User: The target is a DUF861 domain-containing protein from Pigmentiphaga aceris.

Target sequence: MPVTVLSQTSTVALPEDGPLLASLTDPASRTGTLHIPLEGAGDNRTGVWECTPGRFARQLKNAELMHIVAGSCTFTPEGGEPHAISAGDTLFFPAHTRGMWEIHQTLRKVFVVFADIPEQ

Starting binder sequence: SSKKYSEEEKDKMWDEILKLMIEIMKKYGGDEKISQKIEKKYLEALENDEFLEEFLEFLKEIKNQ

In silico complex, binder last:
């Protein structure tokens, strides 16, 4: 199986997604996403994501590992205290994490979204 | 320690809440009064799930205006 390389993730051009639907600010934060195919990884997904300043509601249905390559934000989780997040940080979000995101400086992340784990 | 809902119940309520927020913001996205009030109630419900039903009813009322 080939080794997949995500080169120059802080600067690679990203296809635009448009405005975030669950935005709490006007104008809405805008995102871009580059999806990177992975052989041998099943339904797990990876890529690069970018989001412009704003506040928005978000629920992560799947667990996600994020490495922040640029920008800054504050994440306020359900029942918890705000977390300040910036370039260089790596974060793991369990499945069904709920919260509010506030992007202060255009945020860029490398992410892995883990496929659903069947309930037993 | 004041857990009012099961995780399954909360997940269903939050799914409906986020769907309603998207619908309302499509219609009223430029209205600062509406968006600020939604954000306040979203944060209240996020902090304490005893506000979930109130928030859900509030969103339904706005949608039907």
């Amino acid at each position: 199986m080939p080794v997949t390389v995500l080169s120059q993730t802080s600067t690679v051009a990203l296809p635009e997604d448009g405005p975030l639907l669950a935005s709490l600010t006007d104008p809405a934060s805008r995102t871009g996403t580059l999806h990177i195919p992975l052989e041998g990884a099943g339904d797990n997904r990876t890529g690069v994501w970018e989001c412009t300043p704003g506040r928005f509601a978000r629920q992560l249905k799947n667990a996600e590992l994020m490495h922040i390559v640029a920008g800054s934000c504050t994440f306020t989780p359900e029942g918890g205290e705000p977390h300040a997040i910036s370039a260089g940080d790596t974060l793991f979000f369990p499945a069904h994490t709920r919260g509010m995101w506030e992007i202060h400086q255009t945020l860029r992340k490398v992410f892995v979204v883990f496929a659903d784990i069947p309930e037993q | 320690s004041s857990k009012k809902y099961s995780e399954e119940e909360k997940d269903k309520m939050w799914d409906e809440i986020l769907k309603l927020m998207i619908e309302i913001m499509k219609k009223y996205g430029g209205d600062e009064k509406i968006s600020q009030k939604i954000e306040k109630k979203y944060l209240e419900a996020l902090e304490n799930d005893e506000f979930l039903e109130e928030f859900l009813e509030f969103l339904k009322e706005i949608k039907n205006q």

Every complex discussed here is a computer model, and every binding outcome is a prediction drawn from those models, not a measurement.

What does the first trial, M21I in the binder's first helix, do?

Reply: M21I improves predicted binding and enters the working design. Methionine only grazes the target's L24 and A57, while isoleucine also brushes A22. Elsewhere, binder L18 now rests against target A57, and binder E7 forms a salt bridge with target R98. The shorter, branched side chain may help the helix settle against the target.

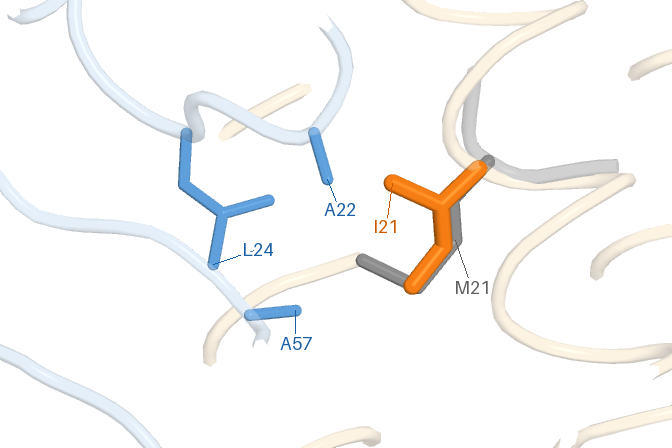
M21I is shown beside target A22, L24 and A57, with the old side chain gray, the new one orange and target residues blue. The close-ups each come from a single predicted structure, whose polar contacts are dashed; the discussion ignores those that don't recur across predictions.

User: What about E7L, in the same helix?

Reply: Predicted binding is essentially unchanged with E7L, so the working design keeps E7. Leucine gives up the salt bridge to target R98 and finds no lasting contact, while binder D49 comes near the like-charged target E78. That bridge appears dispensable here.

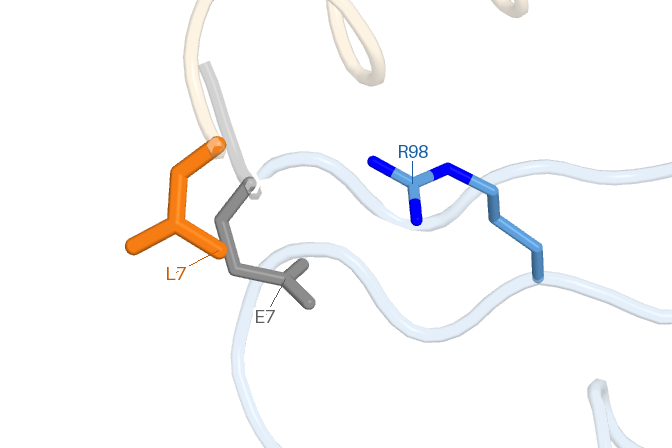
E7L is shown with target R98.

User: How do L18F and E39L fare together?

Reply: L18F with E39L scores far below the working design. In helix 1, phenylalanine keeps leucine's contacts with target A57 and Q59 and adds R58 and R98. In helix 2, L39 still lies against target L24 and M100 but loses glutamate's packing and salt bridge with R55. Binder E7 also loses its bridge. Lost charge pairing or a crowding ring could be responsible, but the pair cannot separate them.

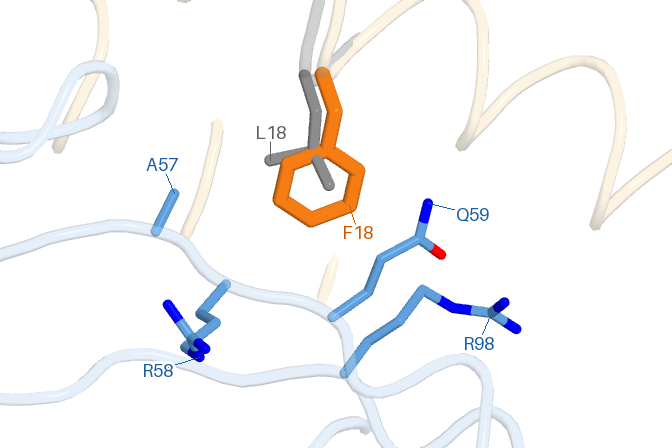
L18F is shown among target A57, R58, Q59 and R98.

User: And D11I, in helix 1?

Reply: D11I brings a predicted gain and joins M21I in the working design. Aspartate has a salt bridge with target K61 and a hydrogen bond to H96. Isoleucine instead packs against H96, and a hydrogen bond involving backbone links it to target Q59. Binder L18 also reaches target R58, though binder D15 loses its bridge to K61. Nonpolar contact with the histidine ring seems worth more than the polar links it replaces.

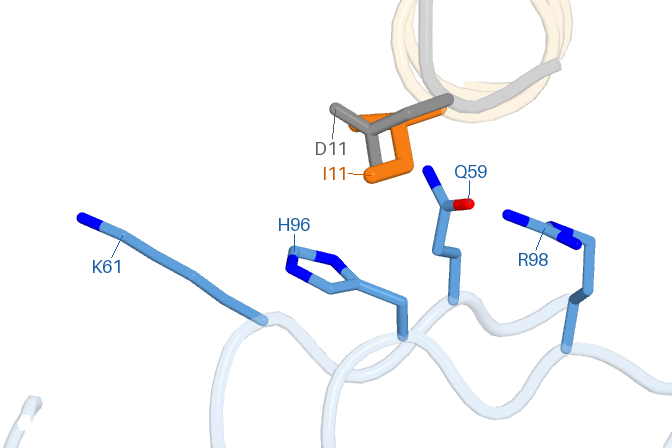
D11I is shown with target Q59, K61, H96 and R98.

User: What happens with L46V in helix 2?

Reply: L46V causes a large predicted loss. Leucine lies against target E78, R98 and G99 and shares a backbone hydrogen bond with G79, whereas valine keeps only the E78 contact. Other links go too, including binder D15's hydrogen bond to target Q59. Valine is probably too short to fill this site.

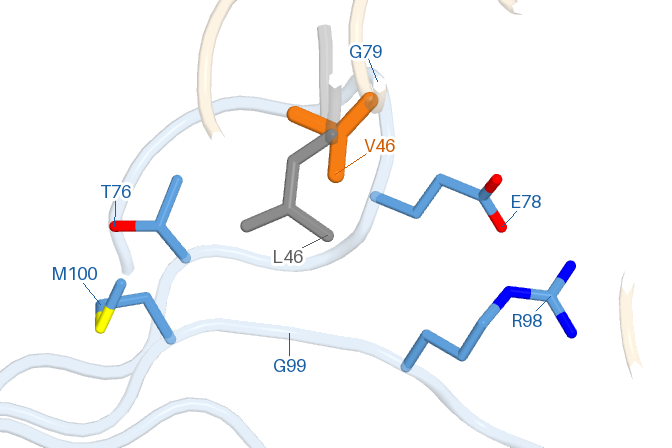
L46V is shown near target E78, G79, R98 and G99.

User: Does K41L, also in helix 2, change anything?

Reply: K41L reduces predicted binding. Neither lysine nor leucine holds a lasting contact with the target, so the contacts offer no explanation.

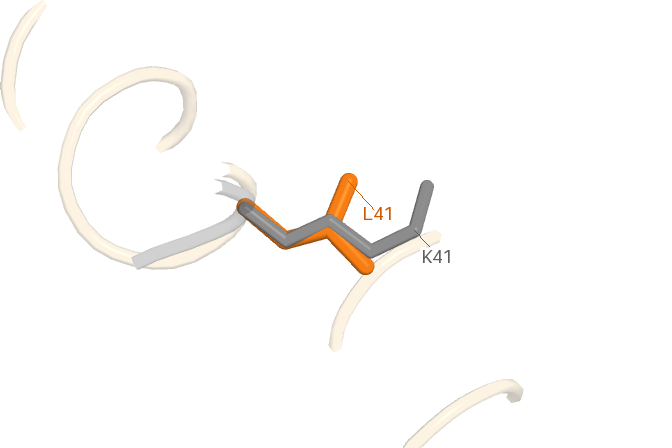
K41L is shown with no target residue close enough to draw.

User: What about Y28H in helix 1 with N48S in a loop?

Reply: Y28H and N48S together score far lower, and the model cannot place the binder reliably. Neither original residue is in regular contact with the target. An effect on the binder's own fold is possible, but neither swap can be singled out.

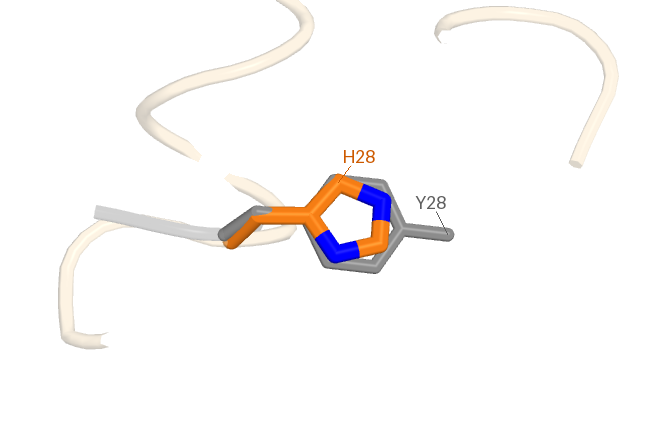
Y28H is laid onto the earlier design's pose, with no target residue close enough to draw.

User: How does E7W with I11S turn out?

Reply: Predicted binding drops sharply with E7W and I11S, and the binder's position becomes uncertain. The swaps remove the glutamate paired with target R98 and the isoleucine resting on target H96. Small, polar serine may cover that ring poorly, though the bulky tryptophan could also be at fault.

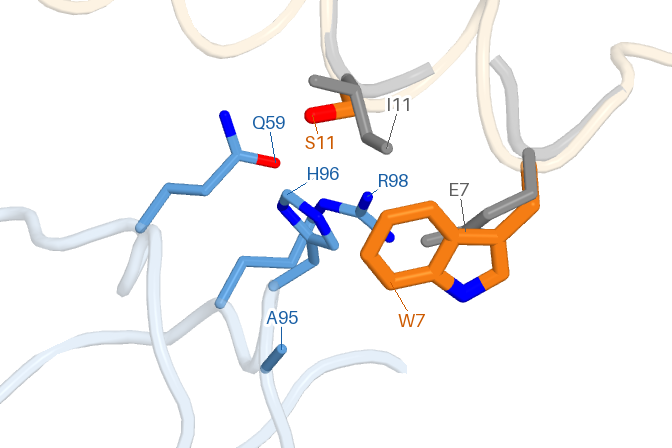
E7W and I11S are laid onto the earlier design's pose near target Q59, H96 and R98.

User: What does Y42R do in helix 2?

Reply: Y42R gives a large predicted loss, with no dependable model of the complex. Tyrosine packs against target A57, G99 and M100 and hydrogen bonds to the backbone of R58 and G99. A flexible, charged arginine probably cannot replace a flat ring on this patch of strands.

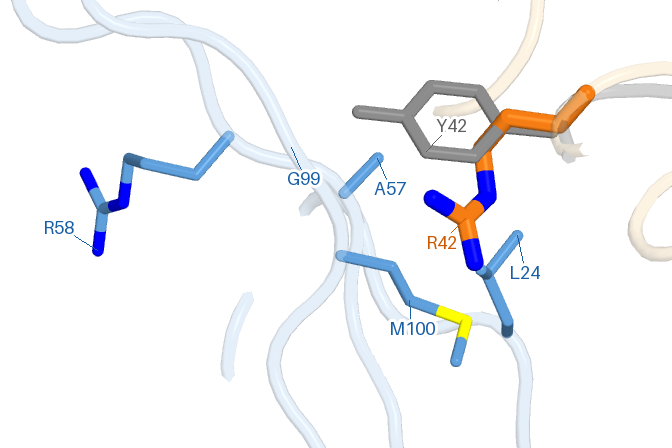
Y42R is laid onto the earlier design's pose by target A57, R58, G99 and M100.

User: And Y42E combined with I38D, in the same helix?

Reply: Y42E with I38D falls far below the working design in the predictions, with no clear placement. The tyrosine ring is gone, as is the isoleucine that brushes target L24. Putting carboxylates against largely nonpolar surface is likely costly, though each swap's share is unknown.

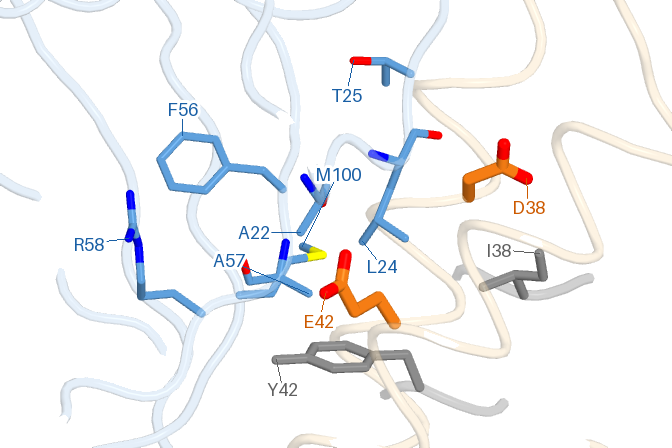
Y42E and I38D are laid onto the earlier design's pose near target L24, A57, R58 and M100.

User: What comes of I11H with the loop swap G29N?

Reply: I11H and G29N greatly reduce predicted binding. Histidine still packs on target H96 and adds a hydrogen bond to R98, but isoleucine's link to Q59 disappears. N29 grazes target D26 just as glycine does. Binder L18 and Y42 both lose their links to target R58, suggesting a small shift that either swap might cause.

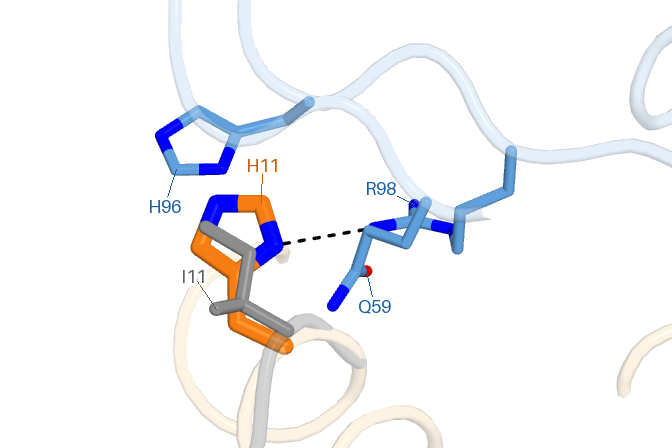
I11H is shown with target Q59, H96 and R98.

User: How does E7Q compare?

Reply: E7Q produces a large predicted loss. Glutamine drops the salt bridge to target R98, and binder D49 approaches target E78. The same changes accompany E7L at no evident cost, so they do not explain this result.

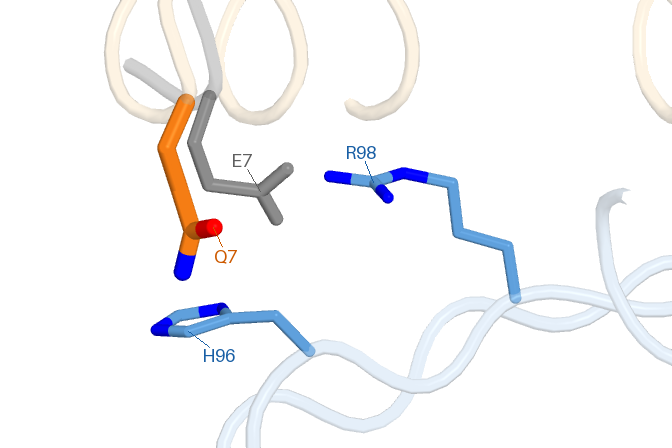
E7Q is shown near target H96 and R98.

User: What about I38L and L46Y?

Reply: I38L with L46Y scores far below the working design, and no trustworthy pose emerges. I38 only skims target L24, whereas L46 fits against target E78, R98 and G99. A tyrosine too large for that site is a plausible cause, but it is not tried alone.

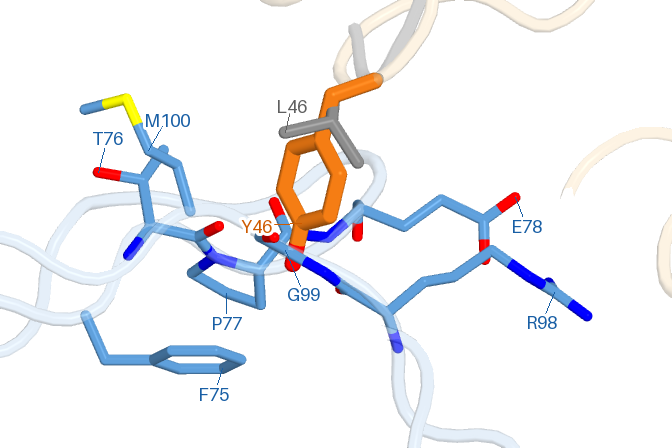
L46Y is laid onto the earlier design's pose near target E78, R98, G99 and M100.

User: And I21T with L43Y, in helix 2?

Reply: Predicted binding is much reduced by I21T and L43Y, leaving the binder without a settled position. Binder I21 lightly touches target A22, S23, L24 and A57, and binder L43 packs against target M100. Added polarity at the first site or added bulk at the second could disturb these nonpolar contacts.

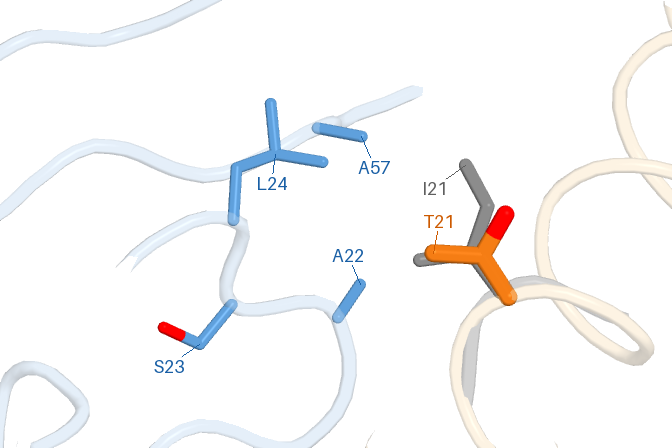
I21T is laid onto the earlier design's pose beside target A22, S23, L24 and A57.

User: What does L46F do alone?

Reply: L46F yields a predicted loss, milder than valine's. Phenylalanine keeps leucine's contacts and also reaches target A57 and M100. However, binder Y42 loses its hydrogen bonds to the target backbone and now meets target L24, while binder E39 leaves target M100. The ring seems to win its extra contacts by displacing its neighbors.

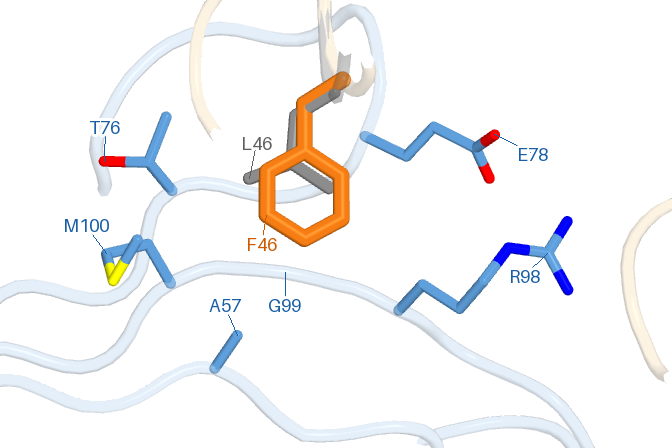
L46F is shown among target A57, E78, R98, G99 and M100.

User: How do D15Y and Y42W fare?

Reply: D15Y with Y42W brings a steep predicted loss and an unreliable pose. The pair replaces the helix 1 aspartate that hydrogen bonds to target Q59 and the tyrosine that bonds to the target backbone. Tryptophan is aromatic but larger and lacks the hydroxyl. Either swap could account for the loss.

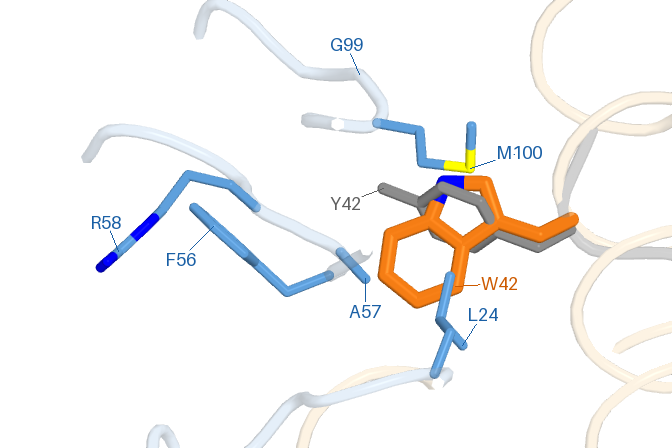
Y42W is laid onto the earlier design's pose by target A57, R58, G99 and M100.

User: What about G30L, in the loop between the helices?

Reply: G30L scores far lower. Glycine just brushes target D26, while leucine presses against target L24, T25, D26 and A28. Meanwhile binder M25 loses target L24, and binder Y42 loses its bond to target R58. The added bulk may push the binder aside, or the turn may need glycine's flexibility.

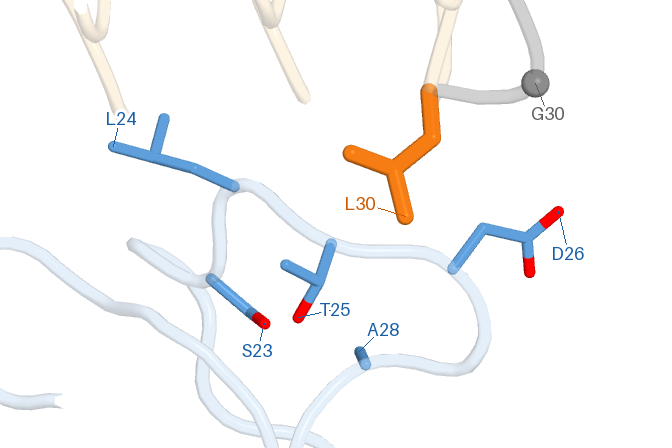
G30L is shown against target L24, T25, D26 and A28.

User: And Y42H?

Reply: Y42H sharply reduces predicted binding, and the model finds no convincing placement. Histidine keeps a ring, but a smaller, more polar one, which probably cannot both cover target A57, G99 and M100 and reach the backbone as tyrosine does.

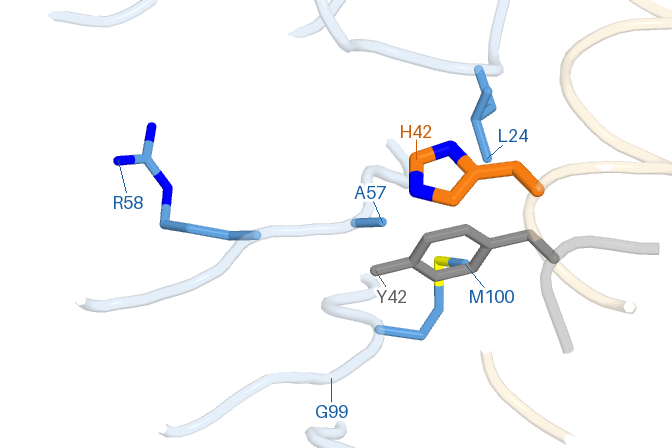
Y42H is shown with target A57, R58, G99 and M100.

User: What happens with W14F and I22G, both in helix 1?

Reply: W14F with I22G improves predicted binding, and both enter the working design. Phenylalanine packs against target R98 as tryptophan does. Glycine only grazes target L21 and A22, where isoleucine packs against them. Binder L18 gains contact with target A22, while binder Y42 loses its bond to target R58. Smaller side chains may let the helix sit more comfortably, but neither swap can be credited alone.

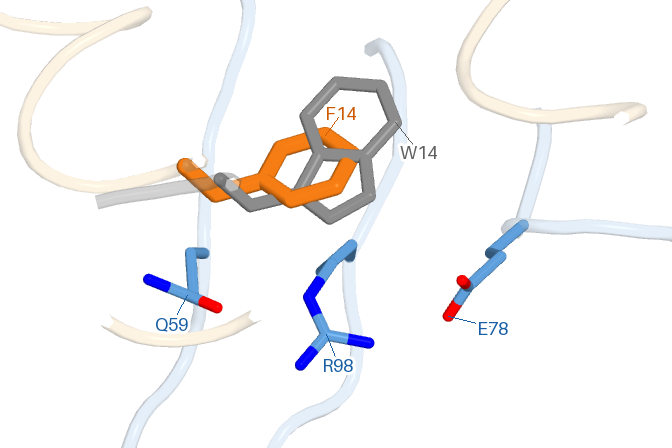
W14F is shown with target Q59, E78 and R98.

User: Which design comes out best overall?

Reply: It is this working design, carrying D11I, W14F, M21I and I22G. Its predicted binding is far above the starting binder's, and its interface is modeled with confidence.

Final binder sequence: SSKKYSEEEKIKMFDEILKLIGEIMKKYGGDEKISQKIEKKYLEALENDEFLEEFLEFLKEIKNQ

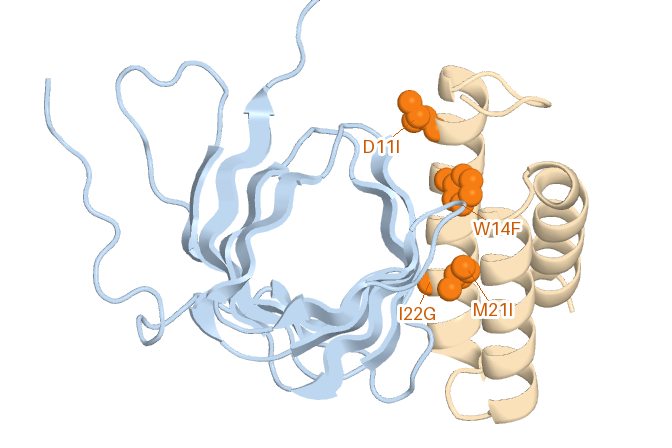
The final complex shows the target in pale blue, the binder in pale orange and the side chains that differ from the start as orange spheres.

User: So what does this target want from a binder?

Reply: The predictions favor two helices with closely fitted side chains across the target's strands. On helix 2, they prefer tyrosine at 42, covering target A57, G99 and M100 and bonding to the G99 backbone. They prefer leucine at 46 against target E78, R98 and G99, where both smaller and larger replacements score lower. Binder L43 and E39 add packing on target M100, and E39 pairs with target R55, though neither is changed alone.

On helix 1, the predictions favor isoleucine at 11 against target H96 and at 21 by target A22. The best design also has an aromatic ring at 14 on target R98, leucine at 18 across target A22 and A57 to Q59, and glycine at 22. Its binder D15 bonds to target Q59 and again pairs with K61, while binder K10 and E7 pair with target E78 and R98, respectively.

The predictions argue against replacing Y42, resizing L46, putting glutamine at 7 or adding bulk at loop position 30. Extra contacts can accompany a predicted loss when existing ones are disturbed, and even residues away from the target, such as binder K41, are not necessarily free to change.